User: How does this 64-residue minibinder sit on its target, a tetracyclin repressor-like C-terminal domain-containing protein from Streptomyces?

Target: MLESGDGTTYPEPGTDPRAVITAFLRSLRHGLDNPATASALMALAAQADRDPGAAHALAKISEDRHHALNRLLEPSGTQISADDFAQLVGPVMFRRFLDRRPVTDATIDTVVTHWLTSTRQPDGLPS

Starting design: SPEEEAAAIATGERVIRILQIIAEFRKMSNSEENKKRRKELYEEVVEAMGILLAGEKMNKLAKQ

Modelled complex:
């Protein structure tokens, strides 16, 4: 069995960026699936325009997640820019909080494939 | 299971603490006298949210 006994796939450092980023986004989905966690994040977000502390905390939370992903990607030699990080997590956030439809494995695969074809596979497509 | 119940309690406590801190932010001015307290509270929110989103192992990795 490639997974833990609870069926959760945890992100691990690796040489295959697709696998690492996919596991990272699945982990983010898992954390956001808990309604209490999601509510706390949105309560913090709701304060950000009026409260510099809340805005700073949100920025640091995002920066920490971005840094962790790049640490996981080190064996692959891949680094993800801040803009690319936003492109990867944005669809998960939009589905969870605005669209309020499931973040499926297909959604995650589409996001990762798009990133790979636009930033890491210049052959055949001039992105 | 006792492990699942403990995890649920810990999650609830972290969420409640984040909401309490947000309420404190709403009461506090941005004045210099509040600067240290705001920093302490911000650091608690970042830590708690990091654990909630991705677990303690991933949260530790974010800080290295």

Model: It uses all three of its helices. In the first, Val15, Ile18 and Ile22 lie along the target from Ala36 to Gln47. In the second, Val45, Val46, Met49, Leu52 and Leu53 cover a largely nonpolar target surface including Leu32, Leu41, Leu44 and Ile61. In the third, Met58 and Leu61 meet target Ala68 and Leu72. These structures are computed, so every effect on binding is a prediction, not a measurement.

Each step makes one or more swaps in the template, meaning the best design so far, and is compared with it.

User: Gain, loss or no change from R26Y with N59W?

Model: A large predicted loss. In the binder's first helix, Arg26 rests against target Gln47, close to the like-charged Arg50. Tyr26 removes that repulsion and leans on Arg50, but both it and binder Ile22 are now out of touch with Gln47. In the third helix, Trp59 only grazes target Asp64, where Asn59 has no steady partner. Leaving Gln47 may matter, though the swaps cannot be judged separately. The starting design remains the template.

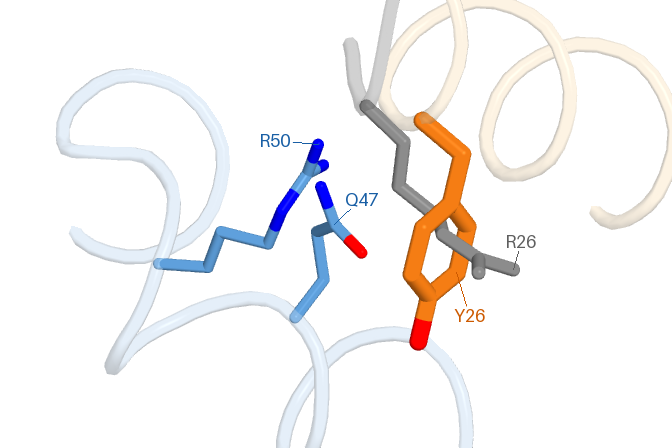
R26Y beside target Gln47 and Arg50, with the old side chain in gray, the new one in orange and target residues in blue. Throughout, dashed lines are the polar contacts of just the one model drawn; the text counts only contacts that most of the models share.

User: Is the effect of A54Q on affinity positive, negative, or null?

Model: Positive, by prediction. Ala54, in the loop between the binder's second and third helices, just brushes target Ser27. Gln54 reaches target Phe24 and Leu28 and hydrogen bonds to Ser27, Arg65 and the backbone of Phe24. Its amide can both donate and accept hydrogen bonds, which probably suits this partly polar site. A54Q joins the template.

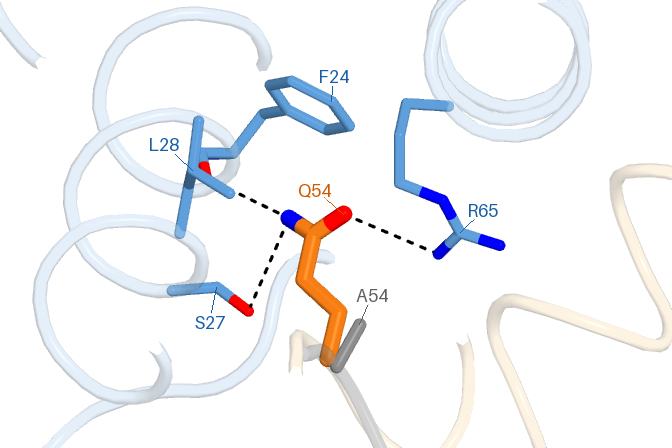
A54Q with target Phe24, Ser27, Leu28 and Arg65.

User: Is the variant with V46W and G50Q predicted to be the better binder here?

Model: No, predicted far worse. Both swaps are in the second helix. Val46 fits against target Ala57, Lys60 and Ile61, while Trp46 trades Ala57 for Asp64. Gln50 hydrogen bonds to target Arg65, which Gly50 hardly reaches. Farther off, binder Met58 loses target Pro11 and Ala68, so the added bulk may disturb the seating of the third helix.

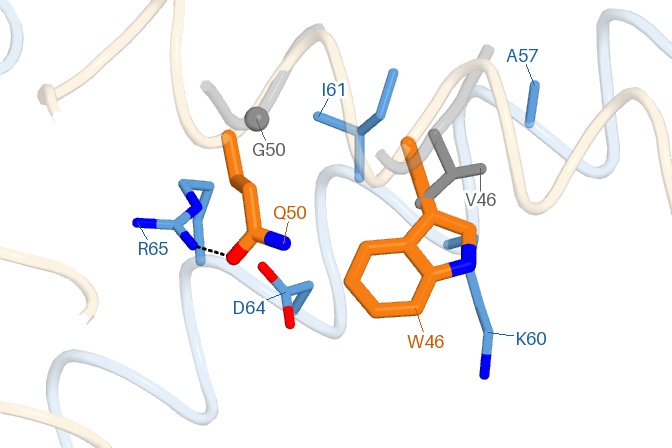
V46W and G50Q with target Ala57, Lys60, Ile61, Asp64 and Arg65.

User: Gain, loss or no change from I18V with A48K?

Model: No real change is predicted, so the template stays. In the first helix, the smaller Val18 keeps the contact Ile18 makes with target Ala40. Position 48, in the second, has no steady target partner as alanine or lysine.

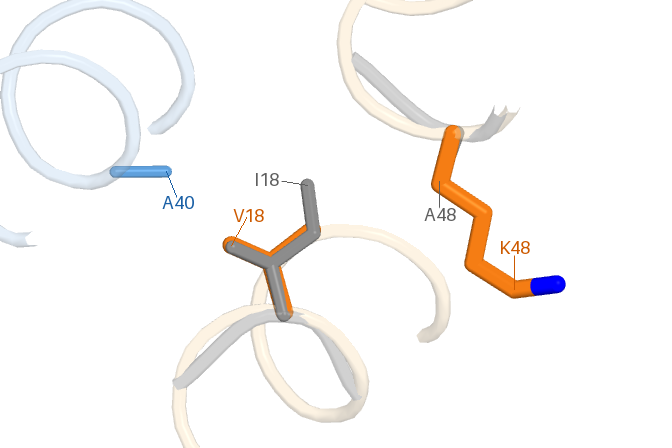
I18V beside target Ala40.

User: Is the effect of Q54K positive, negative, or null?

Model: Strongly negative in the prediction. Lys54 lies against target Arg65 but makes none of the glutamine's hydrogen bonds and leaves Phe24 and Leu28. Binder Asn59 also loses the hydrogen bond it makes to Arg65 in the template. Lysine's charged tip cannot accept a hydrogen bond, so it is probably a poor substitute for an amide beside arginine.

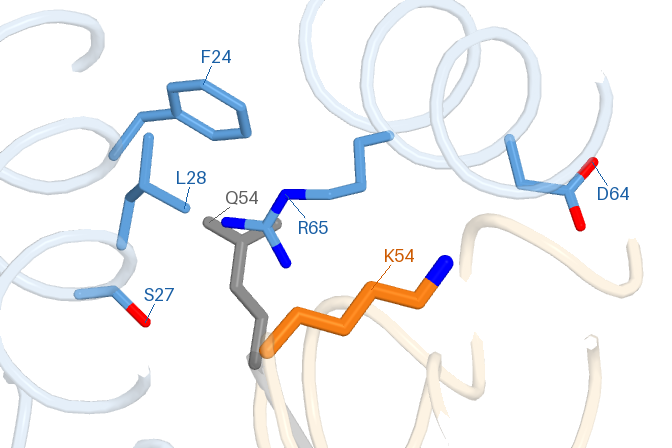
Q54K with target Phe24, Ser27, Leu28, Asp64 and Arg65.

User: Is the variant with I22Y and R38N predicted to bind better?

Model: No, predicted much worse. Tyr22 keeps the isoleucine's target partners, Ala43, Leu44 and Gln47, but its first-helix neighbors Ile18 and Phe25 lose theirs. In the second helix, Arg38 forms a salt bridge with target Asp51, which the short, neutral Asn38 cannot replace. Either swap could be responsible.

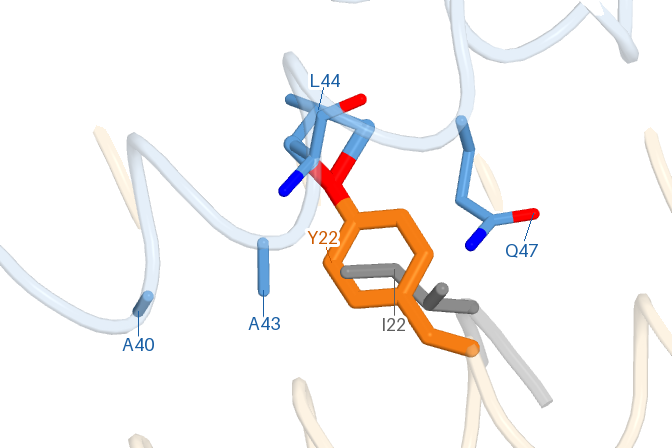
I22Y with target Ala40, Ala43, Leu44 and Gln47.

User: Gain, loss or no change from Y42D with N59D?

Model: A predicted loss. Tyr42, in the second helix, covers target His56, Ala57 and Lys60. Asp42 gives up Ala57 but hydrogen bonds to His56 and forms a salt bridge with Lys60. Asp59 turns the asparagine's hydrogen bond to target Arg65 into a salt bridge, though near the like-charged Asp64. The whole binder shifts, and its Ile22 leaves target Ala43 and Gln47. The new charge pairs apparently do not make up for the altered fit.

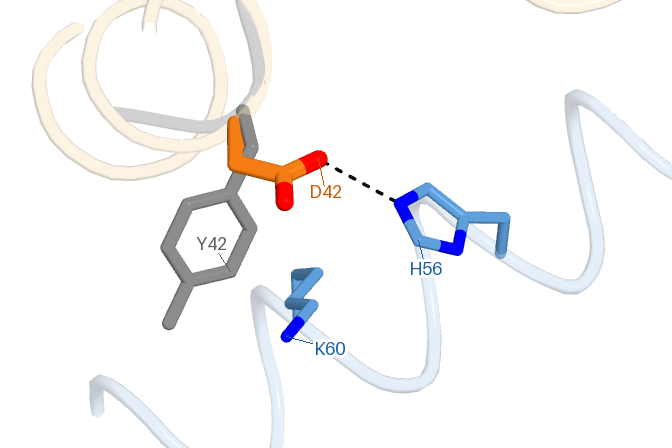
Y42D with target His56 and Lys60, the old binder laid onto the new pose.

User: Is the effect of Y42W with Q54V positive, negative, or null?

Model: Negative, by a large predicted margin. Trp42 keeps target His56 and Ala57 and exchanges Lys60 for Gly53. Val54 touches only target Arg65, and its side chain cannot hydrogen bond. Losing the glutamine's network is a plausible cause, but this step does not isolate it.

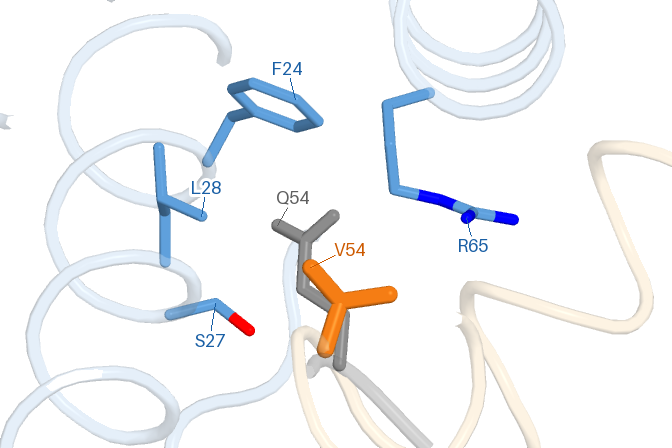
Q54V with target Phe24, Ser27, Leu28 and Arg65.

User: Is the variant with R26K and Q54F predicted to be the better binder?

Model: No, predicted worse. Lys26 stays against target Gln47 and avoids Arg50, but lacks the hydrogen bond to Gln47 that Arg26 makes in the template. Phe54 keeps target Phe24 and Leu28, touches Arg65 and has a backbone hydrogen bond to Ser27. Its ring seems to fill the space without replacing the amide's bonds, although either swap may contribute.

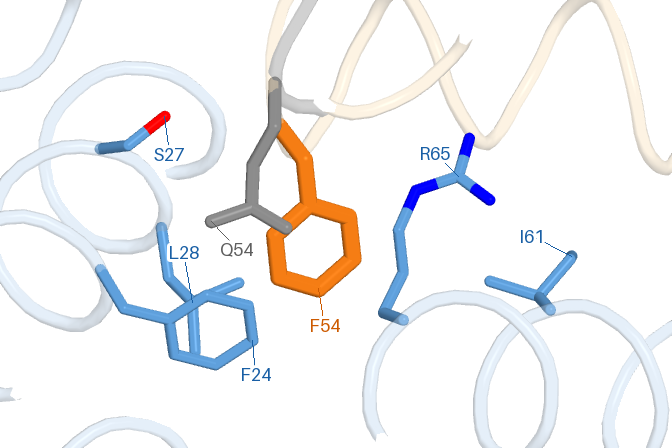
Q54F with target Phe24, Ser27, Leu28, Ile61 and Arg65.

User: Gain, loss or no change from V45Y with L61E?

Model: A large predicted loss. In the template, Val45 of the second helix meets target Leu44, and Leu61 of the third meets target Ala68, Arg71 and Leu72. The variant cannot be placed on the target with confidence, so its contacts are unknown. Crowding by tyrosine and a charge on a largely nonpolar patch are both possible explanations.

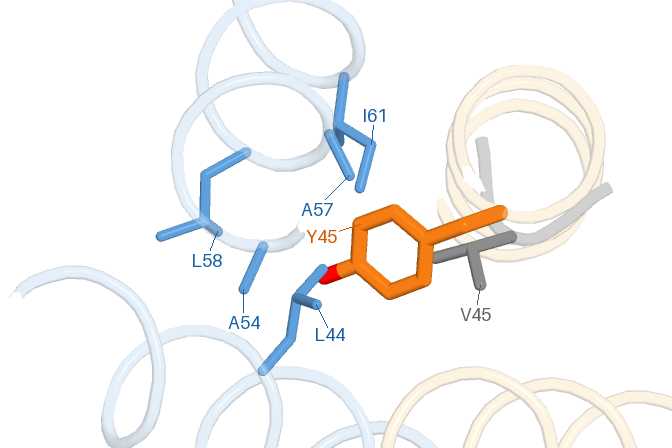
V45Y with target Leu44, Ala54, Ala57, Leu58 and Ile61, the variant laid onto the template's pose.

User: Is the effect of I22F with A62L positive, negative, or null?

Model: Negative, as modeled. Phe22 keeps target Ala43 and Leu44 but loses Gln47, and binder Phe25 and Arg26 lose contacts too. In the third helix, Ala62 meets only target Asp64, while Leu62 also reaches His67 and Ala68. Disruption along the first helix may outweigh that extra coverage.

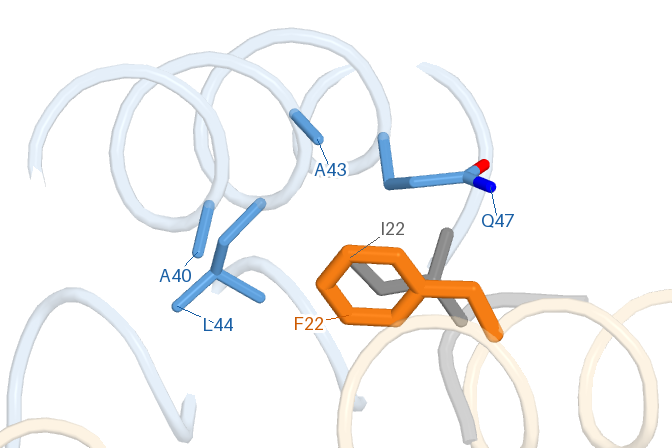
I22F with target Ala40, Ala43, Leu44 and Gln47.

User: Is the R38Y variant predicted to be the better binder here?

Model: No, predicted comparable. Tyr38 loses the salt bridge to target Asp51 and finds no steady partner. Contacts along the first helix rearrange, with binder Leu19 picking up target Ala43 and Leu44 as others drop away. The bridge looks dispensable, which casts suspicion on I22Y in the earlier pair, though asparagine at 38 is untested alone.

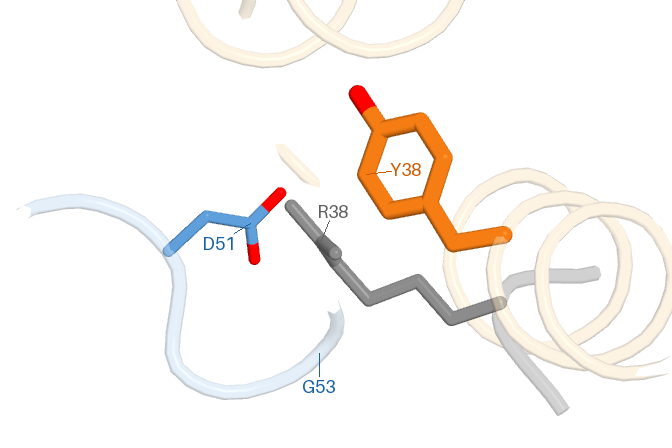
R38Y with target Asp51 and Gly53.

User: Gain, loss or no change from F25Q with Y42Q?

Model: Essentially no change in predicted binding. Phe25, in the first helix, rests on target Asp51 and Gly53, whereas Gln25 only skims Asp51. Gln42 touches target Gly53 in place of His56, Ala57 and Lys60. Binder Lys63 gains a salt bridge to target Asp64, but also nears the like-charged Lys60. Neither ring appears essential, and the template stays.

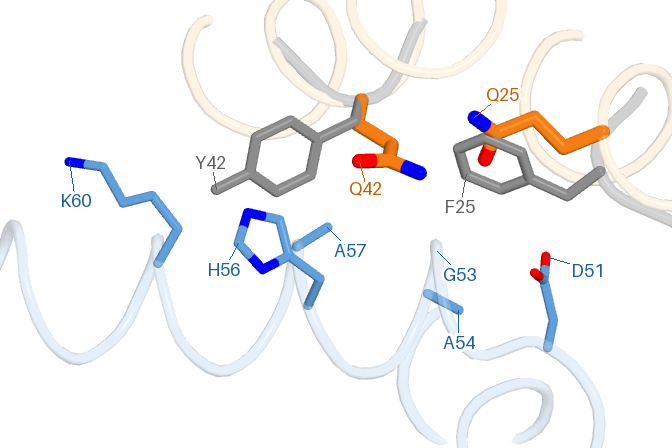
Y42Q and F25Q with target Asp51, Gly53, Ala54, His56, Ala57 and Lys60.

User: Is the effect of F25A with Q54P positive, negative, or null?

Model: The predicted effect is negative. Ala25 loses target Gly53 and hardly reaches Asp51. Pro54 touches target Ser27 and Arg65, with a backbone hydrogen bond to Ser27, but gives up Phe24, Leu28 and the amide's bonds. Since the previous step tolerates losing the ring at 25, proline is the likelier cause.

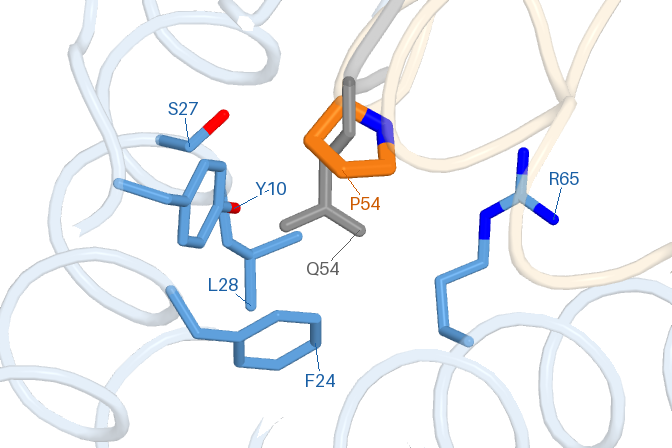
Q54P with target Tyr10, Phe24, Ser27, Leu28 and Arg65.

User: Is Q54F alone predicted to make a better binder?

Model: No, predicted worse. Phe54 again lies against target Phe24, Leu28 and Arg65 with a backbone hydrogen bond to Ser27, while binder Ile18 and Phe25 lose their contacts. This swap is therefore enough for a loss without R26K, suggesting that glutamine's value lies in its hydrogen bonds as well as its reach.

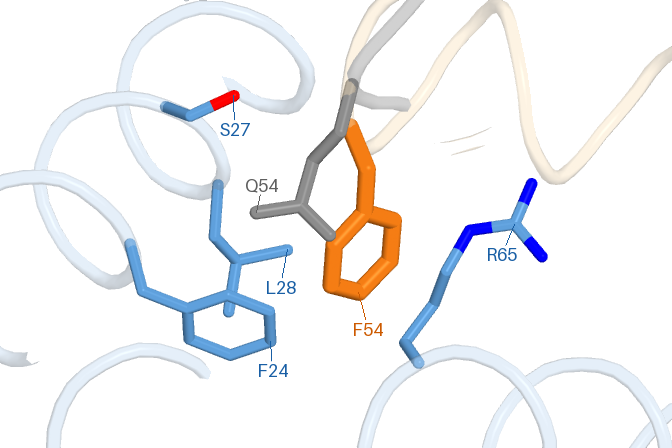
Q54F with target Phe24, Ser27, Leu28 and Arg65.

User: Gain, loss or no change from V46R with N59Y?

Model: No appreciable change is expected. Arg46 gives up the valine's contacts with target Ala57 and Ile61 and sits near the positive Lys60, but forms a salt bridge with Asp64. Tyr59 loses the hydrogen bond to target Arg65 and only brushes it and Asp64. Gains and losses may cancel, and neither swap is kept.

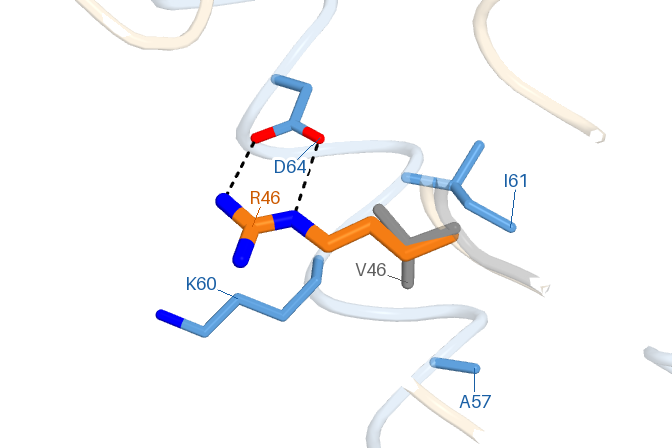
V46R with target Ala57, Lys60, Ile61 and Asp64.

User: Is the effect of V15A with F25M positive, negative, or null?

Model: Positive, as predicted binding goes. In the first helix, Ala15 keeps target Ala36 but loses Ala40, and Met25 only grazes target Asp51, leaving Gly53. Binder Tyr42 moves from target His56 and Lys60 to touch Gly53 and hydrogen bond to Asp51. Removing the ring at 25 may make room for it, but a similar bond appears in the steps with I22F and F25A, both losses, so the contacts do not fully explain the gain. Both swaps join the template, and neither can be credited alone.

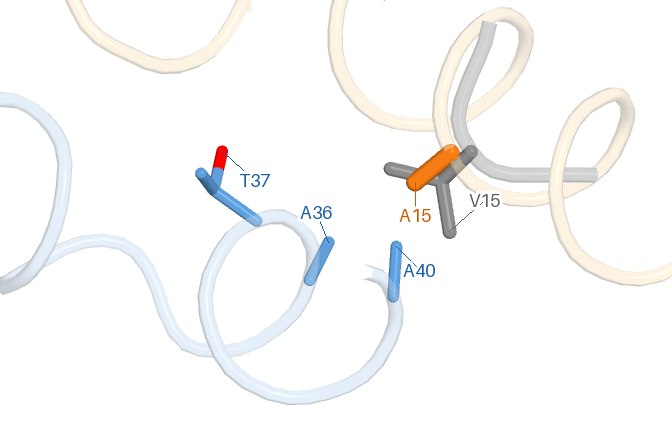
V15A with target Ala36, Thr37 and Ala40.

User: Is the I22L variant predicted to be the better binder here?

Model: No, predicted comparable. Leu22 meets the same target residues, Ala43, Leu44 and Gln47, and adds a backbone hydrogen bond to Gln47. An aliphatic side chain of the same size seems to serve equally well, and the template keeps Ile22.

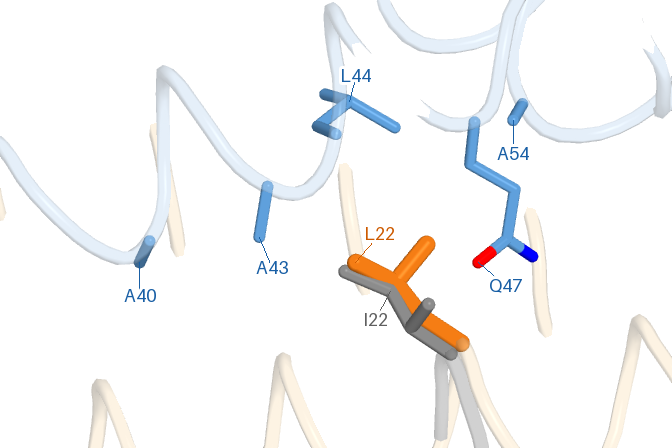
I22L with target Ala40, Ala43, Leu44, Gln47 and Ala54.

User: Which design comes out best overall?

Model: The one carrying V15A, F25M and A54Q. It is predicted to bind far better than the start, and its interface is modeled with confidence.

Final design: SPEEEAAAIATGERAIRILQIIAEMRKMSNSEENKKRRKELYEEVVEAMGILLQGEKMNKLAKQ

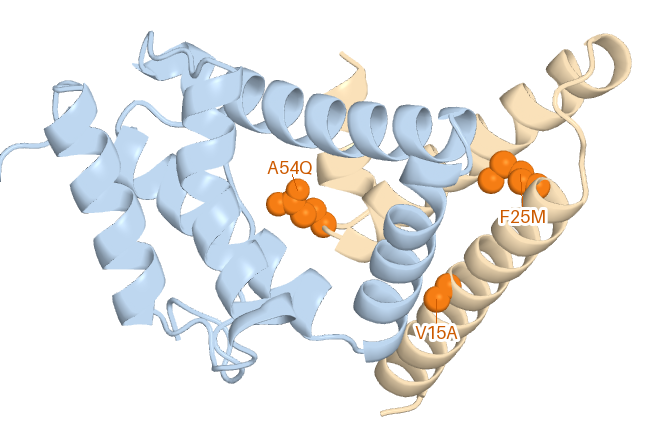
The whole final complex, with the target in pale blue, the binder in pale orange and the side chains changed by V15A, F25M and A54Q as orange spheres.

User: What does this target want from a binder?

Model: The predictions most clearly favor glutamine at binder position 54, hydrogen bonding to target Ser27, Arg65 and the Phe24 backbone. Alanine, lysine and phenylalanine each do worse there, as do pairs containing valine or proline.

Around it, the favored design keeps a nonpolar core: isoleucine or leucine at 22 against target Ala43 and Leu44, then Val45, Val46, Met49, Leu52 and Leu53 along the binder's second helix, and Met58 and Leu61 on its third. Positions 49, 52, 53 and 58 are never varied, so their role rests on modeled contacts alone. Binder Ala15 and Met25 are favored as a pair, while 18, 38, 42 and 48 tolerate some change.

The predictions argue against aromatic bulk at 22, 45 or 46 and a negative charge at 61, though all of that evidence comes from paired swaps. They also give little reason to chase an extra salt bridge at the expense of the existing fit.